Biochemist: The target is 2-hydroxychromene-2-carboxylate isomerase from Pseudomonadota, possibly one domain of it: MPTLEIWLEYASTYSYLTVSRVGALARERGVLLDWQPFWMAPLREQIGMGAPFPHASSKAAYMWRDLERRAHTLGLPYRKPEQYPVNSLQTIRVALVAARQGWCQAFTEEAFRLHWTEGVLIGTEANLHAALGKAGQDPAVVLPLASSPGNKEALKAQTARAIERGIFGSPSFVVGGELFWGDDRLEDALDWAVAQGG

The starting minibinder is: MSRLTREEREELRRMADEAYDRMFQFWLNNDDDENIDIYFEFMRAYNRLLDNDDDDDDDDDDDADDLAEILRLYREIFRQ

Predicted structure:
């Protein structure tokens, strides 16, 4: 089965659309998902993008409205988060453990569902523990692994790997070296993966 | 109708840029999670100020509270 790398930052807004539908789309097309969590903040610094844009800018206002429209078109619930930006660092550390251990999809789907549909925000203990529970994981076991020196170094190495792939945002999809960026390229990336494998 | 002058918005942006650079140093040095959290509190206060500034029926007391919180968090980021 062909493989699609899905590069994901948990504070990303448009990634909600992808997370909500990629599992079913990949299964329907016989594509394996390779979850690649990364943290956008250190990547931005290292590729010279600078500090993030304020979420209250005109560009951000457009984004919030556009995201709402796209969620509606896809039949997805949408609730603008009451607080932003969120600190996604601890969630991403857990997601790296999850990707290595094989439960990243379940964890990620629940973390985003809680954030975008129930107002239980990524970056909070409540979100993290509930998403771990949904994935069948014990926080007492996972959290020490996520905060271990080895896992922290793995996250820094992940930034280097993202840069090698040309990653500059989330969600991004990589198939055999070909890069696709944005939820509106998800089907294109899946089609590419199928064509390469067929 | 913005209640912040252009100069005030530019200064707040400079402060946000400096805070971001400081947050990146916290990450490089020790993954100092508590100080990284302070950066995100700063950014949330900054966003609240900009949201309220664009509202035609904004309360001036709300803006003053957000600005005071921004300044407090900025100072805390740079005390480390």
């Amino acid at each position: 089965m062909p493989t699609l790398e899905i590069w994901l930052e948990y504070a990303s807004t448009y990634s909600y659309l992808t997370v909500s539908r990629v599992g079913a789309l990949a299964r329907e097309r016989g594509v394996l998902l390779d979850w690649q969590p990364f943290w956008m903040a250190p990547l931005r610094e290292q590729i010279g993008m600078g500090a993030p844009f304020p979420h209250a800018s005109s560009k951000a206002a457009y984004m919030w409205r556009d995201l709402e429209r796209r969620a509606h078109t896809l039949g997805l619930p949408y609730r603008k988060p009451e607080q932003y930006p969120v600190n996604s660092l601890q969630t991403i550390r857990v997601a790296l453990v999850a990707a290595r251990q094989g439960w990243c999809q379940a964890f990620t789907e629940e973390a985003f569902r809680l954030h975008w549909t129930e107002g239980v925000l990524i970056g909070t203990e409540a979100n993290l523990h509930a998403a771990l529970g949904k994935a069948g994981q014990d926080p007492a076991v996972v959290l020490p692994l996520a905060s271990s020196p080895g896992n922290k170094e793995a996250l820094k190495a992940q930034t280097a790997r993202a840069i090698e792939r040309g990653i500059f945002g989330s969600p991004s999809f990589v198939v055999g070296g070909e890069l696709f960026w944005g939820d509106d390229r998800l089907e294109d990336a899946l089609d590419w993966a199928v064509a390469q494998g067929g | 109708m913005s209640r912040l002058t252009r100069e005030e918005r530019e200064e707040l942006r400079r402060m946000a840029d400096e805070a971001y650079d400081r947050m990146f140093q916290f990450w490089l040095n020790n993954d100092d999670d508590e100080n990284i959290d302070i950066y995100f509190e700063f950014m949330r206060a900054y966003n609240r100020l900009l949201d309220n500034d664009d509202d035609d029926d904004d309360d001036d007391d709300d803006d003053a509270d957000d600005l005071a919180e921004i300044l407090r968090l900025y100072r805390e980021i740079f005390r480390q």

Structural biologist: Every structure here is computed, and every verdict on binding comes from a predicted score for the interface, not from measurement.

Biochemist: The first step gives the binder tyrosine in place of Phe24, which rests on the target's Pro42 and Glu45, and glutamate in place of Asp37, which hydrogen-bonds to the target's Asn87. What happens?

Structural biologist: Computed binding goes up, and this becomes the incumbent, the design to beat. The old contacts survive, and Tyr24 adds a hydrogen bond to the target's Gln46. Its hydroxyl plausibly helps, though the two substitutions cannot be separated.

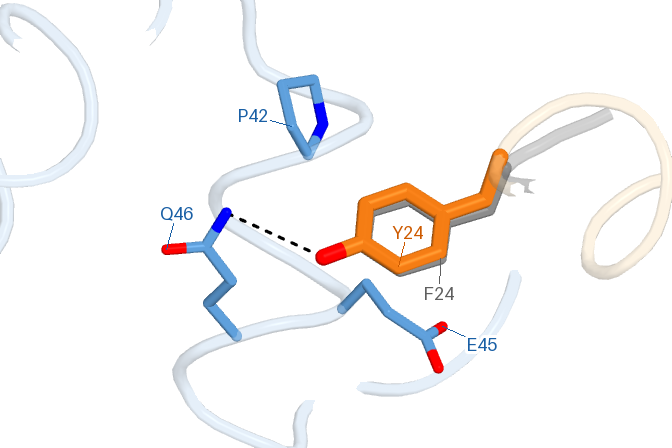
Tyrosine in place of Phe24 beside the target's Pro42, Glu45 and Gln46, with the old side chain gray, the new one orange and the target blue. Here and below, any dashes link polar atoms that lie close in one sampled model; some don't hold up in repeat predictions, and the text doesn't count them.

Biochemist: Next comes tyrosine in place of Trp27, which touches the target's Trp39, Pro42, Leu89 and Lys156, with alanine in place of Asp57, which has no lasting contact.

Structural biologist: The variant is far inferior by the score. It cannot be placed reliably on the target, so its contacts are unknown. I suspect the loss of tryptophan's broad ring.

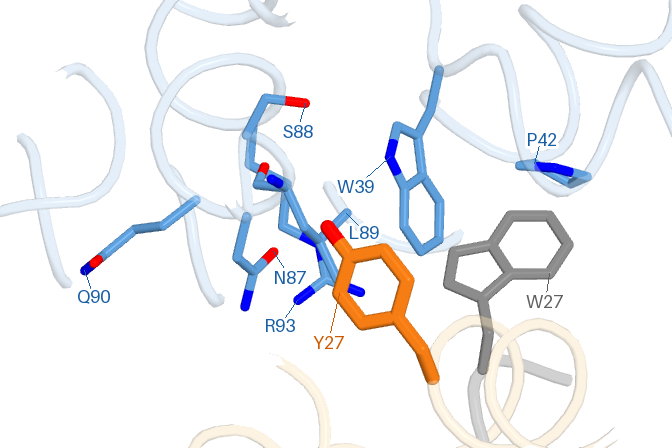
Tyrosine in place of Trp27, overlaid on the earlier pose near the target's Trp39, Pro42 and Leu89.

Biochemist: What about glutamine in place of Asn47, which meets the target's Tyr84 and hydrogen-bonds to its His55 backbone, and threonine in place of Asp54, a loop residue grazing the target's Ala56?

Structural biologist: That comes out ahead in the prediction and becomes the incumbent. Gln47 gives up the hydrogen bond but lies against the target's Pro54 and Tyr84, while Thr54 stays peripheral. The binder's Tyr20 also gains a hydrogen bond to the backbone of target Glu45, so the pair may seat the helices better.

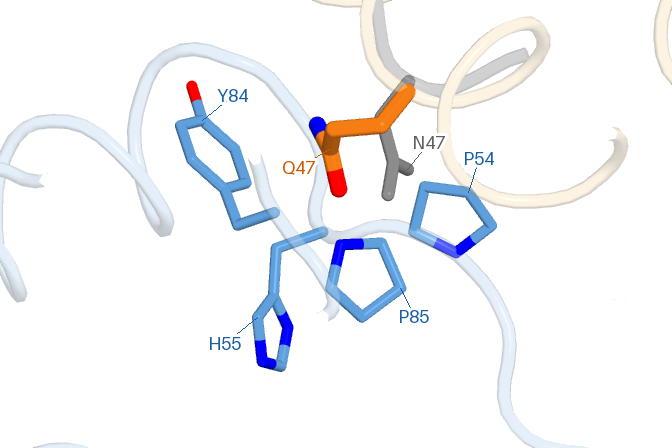
Glutamine in place of Asn47, with the target's Pro54, His55, Tyr84 and Pro85.

Biochemist: On the first helix, take glutamate in place of Asp17, which touches the target's Phe53, and phenylalanine in place of Met23, which touches the target's Trp39.

Structural biologist: It is predicted to bind more weakly. Both contacts persist, and Phe23 also reaches the target's Ala41, but the binder's Leu28 loses its backbone hydrogen bond to target Lys156. A rigid ring may fit less easily than flexible methionine.

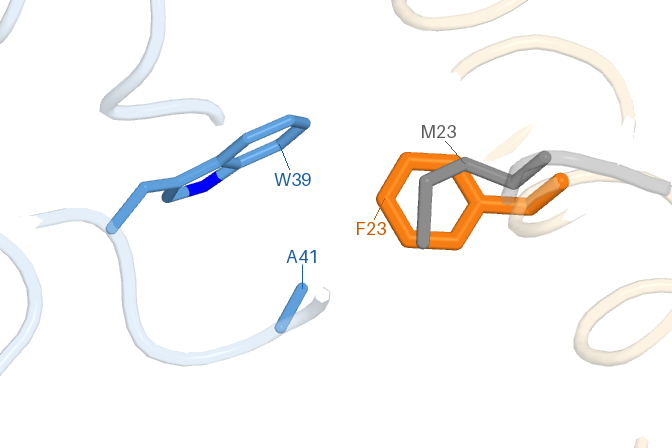
Phenylalanine in place of Met23, with the target's Trp39 and Ala41.

Biochemist: On the second helix, how about arginine in place of Met43, which sits on the target's Pro54 and Pro85, and leucine in place of Tyr46, also on that Pro54?

Structural biologist: Computed binding is essentially unchanged, so the incumbent stays. Arg43 lies against the target's Pro52 and Pro85, and Leu46 against its Phe53 and Pro54. Their aliphatic carbons probably provide comparable nonpolar cover.

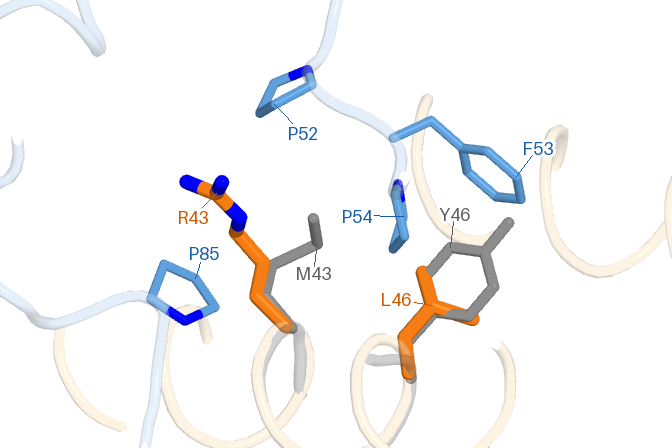
Arginine in place of Met43 and leucine in place of Tyr46, with the target's Pro52, Phe53, Pro54 and Pro85.

Biochemist: Now lysine in place of Asn30, which hydrogen-bonds to the target's Lys156, and tryptophan in place of Phe40, which nestles against the target's Trp39, Val86 and Asn87.

Structural biologist: The pair is predicted to impair binding severely. Lys30 finds no stable partner, perhaps repelled by the target's lysine. Trp40 touches the target's Pro85 and hydrogen-bonds to its Asn87, but leaves its Trp39 and Val86. Either substitution could be responsible.

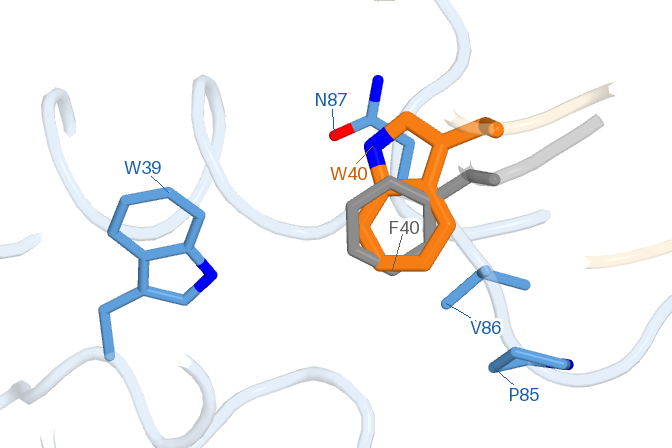
Tryptophan in place of Phe40, with the target's Trp39, Pro85, Val86 and Asn87.

Biochemist: And phenylalanine in place of both Leu28, whose backbone hydrogen-bonds to the target's Lys156, and Tyr46, which leans on the target's Pro54?

Structural biologist: That comes out behind in the prediction. The backbone bond remains, but Phe46 makes no persistent contact, and the binder's Arg13 and Ala16 leave the target's Phe53. A looser hold on that loop may be the cost.

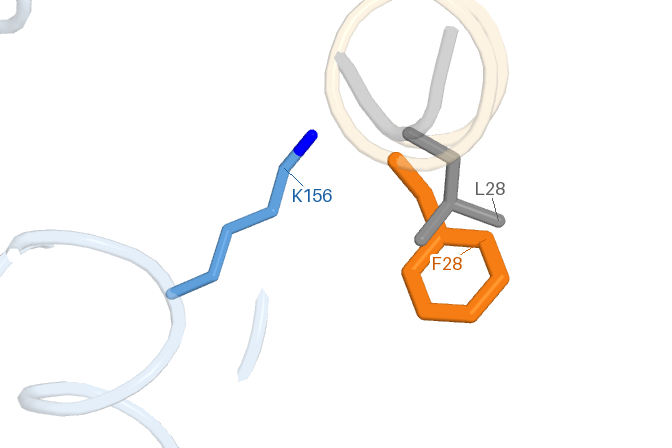
Phenylalanine in place of Leu28, with the target's Lys156.

Biochemist: Suppose we have tryptophan in place of Arg44, which lies along the target's Tyr84 and Pro85 and hydrogen-bonds to that proline's backbone, plus alanine in place of Leu50, which covers the target's Pro54.

Structural biologist: Computed binding goes down. Trp44 keeps the hydrogen bond but moves to the target's Gln83, Val86 and Asn87, and Ala50 touches the target's His55. Reduced packing on the target's Tyr84 and Pro54 is a likely cause.

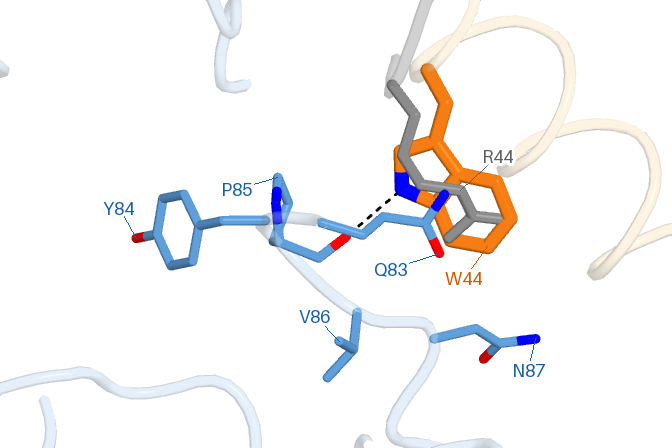
Tryptophan in place of Arg44, with the target's Gln83, Tyr84, Pro85, Val86 and Asn87.

Biochemist: The next step has isoleucine in place of Tyr20, which hydrogen-bonds to the backbone of target Ala41 and Glu45 and rests on target Ala51 and Pro52. It also has lysine in place of Asp33, the salt-bridge partner of the target's Arg93.

Structural biologist: Predicted binding is much weaker. Ile20 only brushes the target's Ala51, Pro52 and Phe53, and has no hydroxyl to offer. Lys33 loses the salt bridge, presumably because two positive charges cannot pair. Both losses could matter.

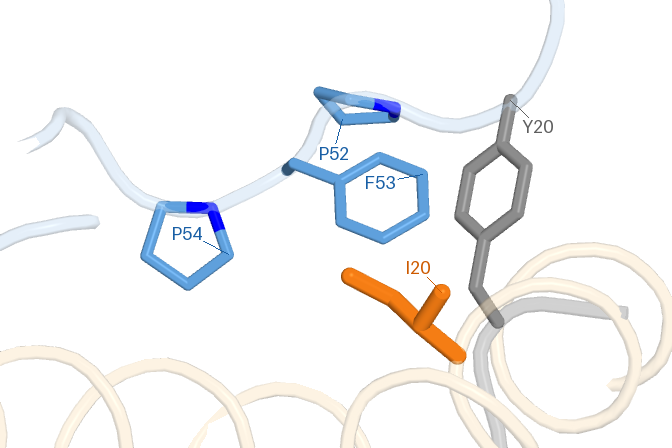
Isoleucine in place of Tyr20 near the target's Pro52, Phe53 and Pro54, with the old binder overlaid on the new pose.

Biochemist: What of aspartate in place of Trp27, now against the target's Trp39, Pro42 and Lys156, and histidine in place of Glu37, which hydrogen-bonds to the target's Asn87?

Structural biologist: It falls far behind in the prediction, and the binder shifts position. Asp27 holds nothing steadily, and His37 scarcely reaches the target's Asn87. A small charged group is probably a poor match for the nonpolar surface tryptophan covered.

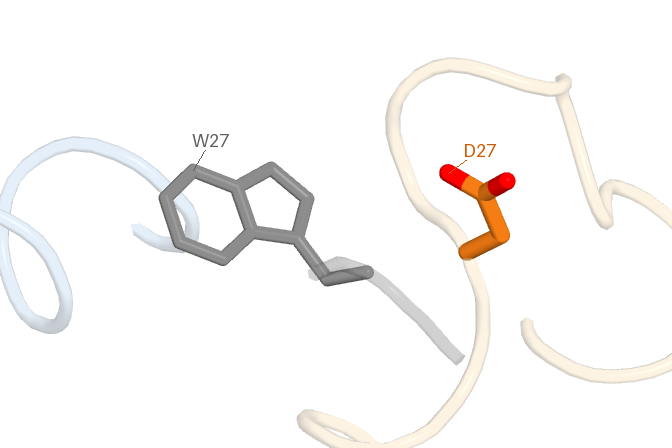
Aspartate in place of Trp27, with the old binder overlaid on the new pose and no target residue near enough to draw.

Biochemist: Consider two reversions: phenylalanine in place of Tyr24, which hydrogen-bonds to the target's Gln46, and asparagine in place of Gln47, which touches the target's Pro54 and Tyr84.

Structural biologist: The result is inferior by the score. Asn47 hydrogen-bonds to the backbone of target His55 and Tyr84, but leaves target Pro54, and Phe24 cannot make the hydroxyl's bond. Since Glu37 and Thr54 remain, this supports Tyr24 and Gln47 as a pair.

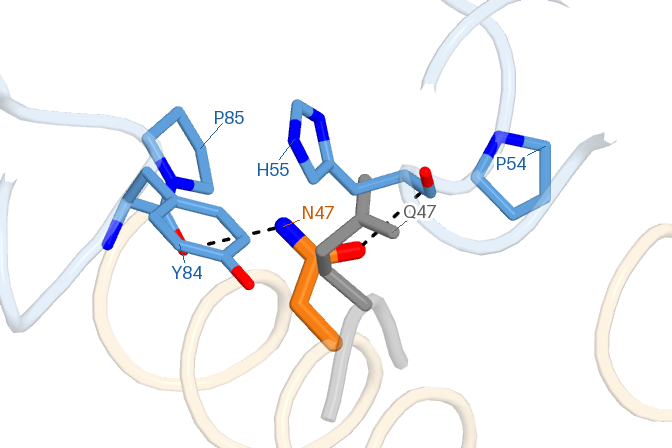
Asparagine in place of Gln47, with the target's Pro54, His55, Tyr84 and Pro85.

Biochemist: How does the binder fare with glutamate in place of both Asp33, paired with the target's Arg93, and Arg44, on the target's Tyr84 and Pro85?

Structural biologist: It is expected to bind more weakly. Glu33 preserves the salt bridge, but Glu44 touches only the target's Gln83, and the binder's Gln47 and Asp51 lose target Tyr84. That points toward position 44, without proving it.

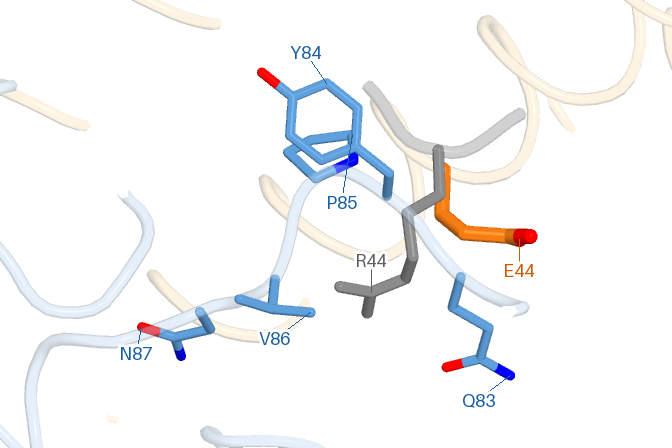
Glutamate in place of Arg44, with the target's Gln83, Tyr84, Pro85, Val86 and Asn87.

Biochemist: Then leucine in place of Trp27, which spans the target's Trp39, Pro42 and Lys156, and tryptophan in place of Gln47, beside the target's Pro54 and Tyr84?

Structural biologist: Computed binding drops sharply, and the pose changes. Leu27 retains only the target's Trp39, while Trp47 meets its Phe53, Ala60 and Tyr84. Hydrophobicity alone may not suffice at 27, though the bulk at 47 could also displace the binder.

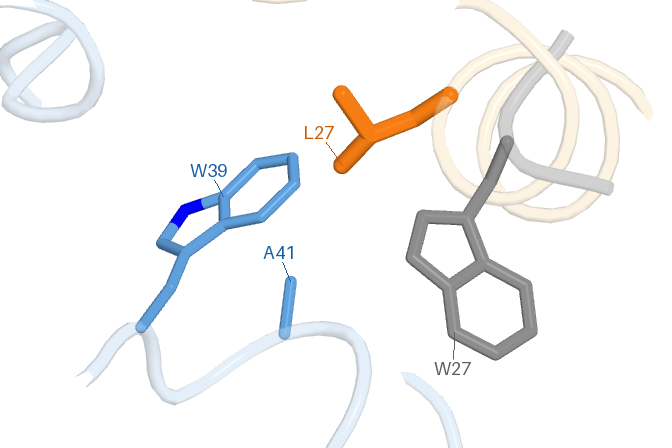
Leucine in place of Trp27 near the target's Trp39 and Ala41, with the old binder overlaid on the new pose.

Biochemist: Another step has glutamate in place of that same Trp27, and tryptophan in place of Ile36, which touches the target's Trp39 and Leu89.

Structural biologist: This is greatly inferior by the score. Glu27 has no consistent contact. Trp36 keeps both partners and adds the target's Ala41, but the binder's Phe40 loses target Trp39. A tryptophan nearby apparently cannot make up for the one removed.

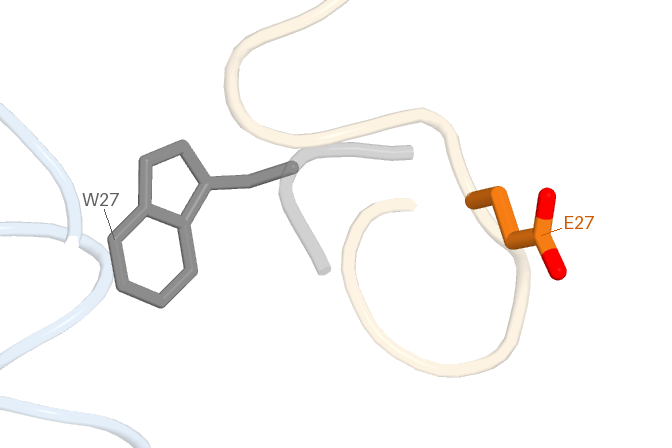
Glutamate in place of Trp27, with the old binder overlaid on the new pose and no target residue within drawing range.

Biochemist: What follows from aspartate in place of the binder's Tyr39, which skims the target's Pro52, and tyrosine in place of Gln47, on the target's Pro54 and Tyr84?

Structural biologist: They are predicted to impair binding. Asp39 makes no lasting contact, while Tyr47 adds the target's Phe53 and Pro85. The binder's Arg13 gains hydrogen bonds, but its Tyr20 loses those to the target backbone, which may outweigh the gains.

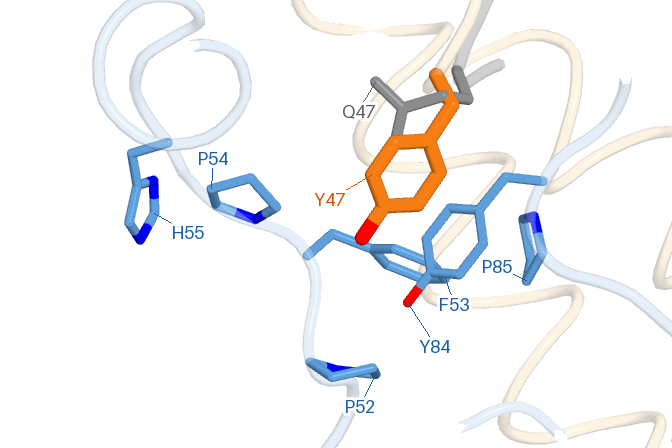
Tyrosine in place of Gln47, with the target's Pro52, Phe53, Pro54, His55, Tyr84 and Pro85.

Biochemist: Take methionine in place of Phe40, against the target's Trp39, Val86 and Asn87, and asparagine in place of Asp51, which hydrogen-bonds to the target's Tyr84.

Structural biologist: The variant comes out far behind in the prediction. Met40 trades the target's Trp39 for its Pro85, and Asn51 loses the hydrogen bond, merely grazing target Ser57. Both replacements for Phe40 abandon that tryptophan, suggesting phenylalanine fits particularly well, although neither comes alone.

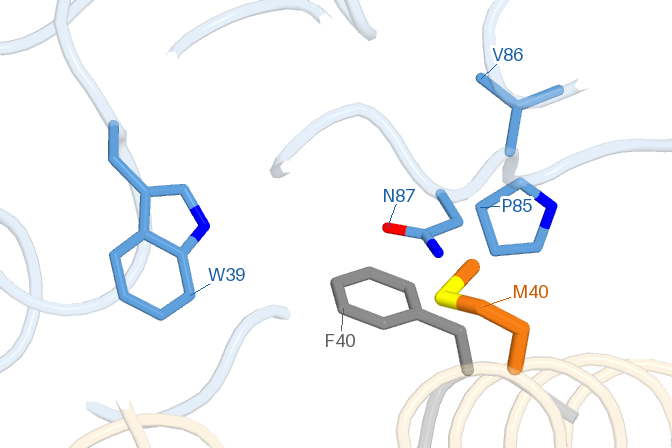
Methionine in place of Phe40, with the target's Trp39, Pro85, Val86 and Asn87.

Biochemist: And phenylalanine in place of Tyr24, which touches the target's Pro42, Glu45 and Gln46, with methionine in place of Leu50, on the target's Pro54?

Structural biologist: Computed binding goes down steeply. Met50 keeps its contact, but Phe24 moves to the target's Gly50 and Ala51, and the binder's Tyr20 loses target Glu45. The hydroxyl may help position this helix, but Phe24 stays put in other designs, so the contacts don't fully explain a drop this large.

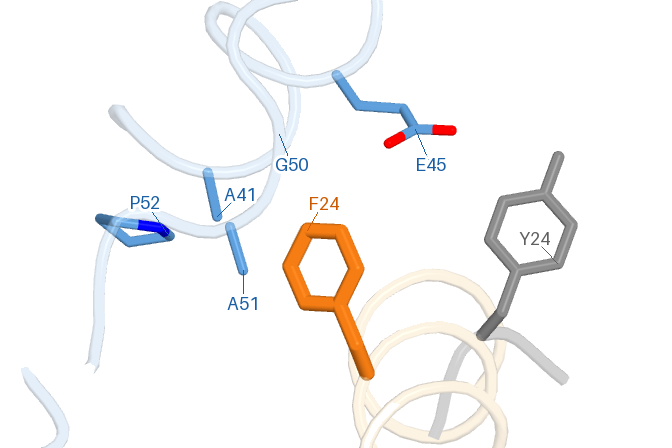
Phenylalanine in place of Tyr24 near the target's Ala41, Glu45, Gly50, Ala51 and Pro52, with the old binder overlaid on the new pose.

Biochemist: Which design is best overall?

Structural biologist: The incumbent from the third step, carrying Tyr24, Glu37, Gln47 and Thr54. It is predicted to bind more tightly than the start, with a confidently modelled interface: MSRLTREEREELRRMADEAYDRMYQFWLNNDDDENIEIYFEFMRAYQRLLDNDTDDDDDDDDDADDLAEILRLYREIFRQ

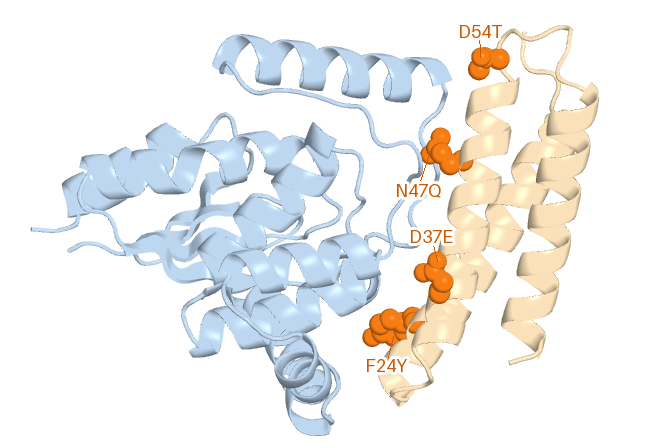
The final complex, with the target pale blue, the binder pale orange and side chains that differ from the start as orange spheres.

Biochemist: So what does this target want from a binder?

Structural biologist: The predictions favor nonpolar packing around the target's Trp39, supplied by the binder's Trp27 and Phe40 with Met23 and Ile36 alongside. Every variant lacking Trp27 or Phe40 falls far behind. They also favor tyrosines at binder positions 20 and 24, whose rings pack while their hydroxyls can hydrogen-bond.

On the second helix, they favor an acid at 33 facing the target's Arg93, and Arg44, Gln47, Leu50 and Asp51 across the target's Pro54, Tyr84 and Pro85. Binder positions 43 and 46 look more forgiving.

The choices to avoid appear to be smaller or acidic side chains at 27, large rings at 47, and lysine at 30 or 33, opposite positive target residues. Because substitutions come in pairs, each preference is an inference, and extra contacts at one position often come with losses elsewhere.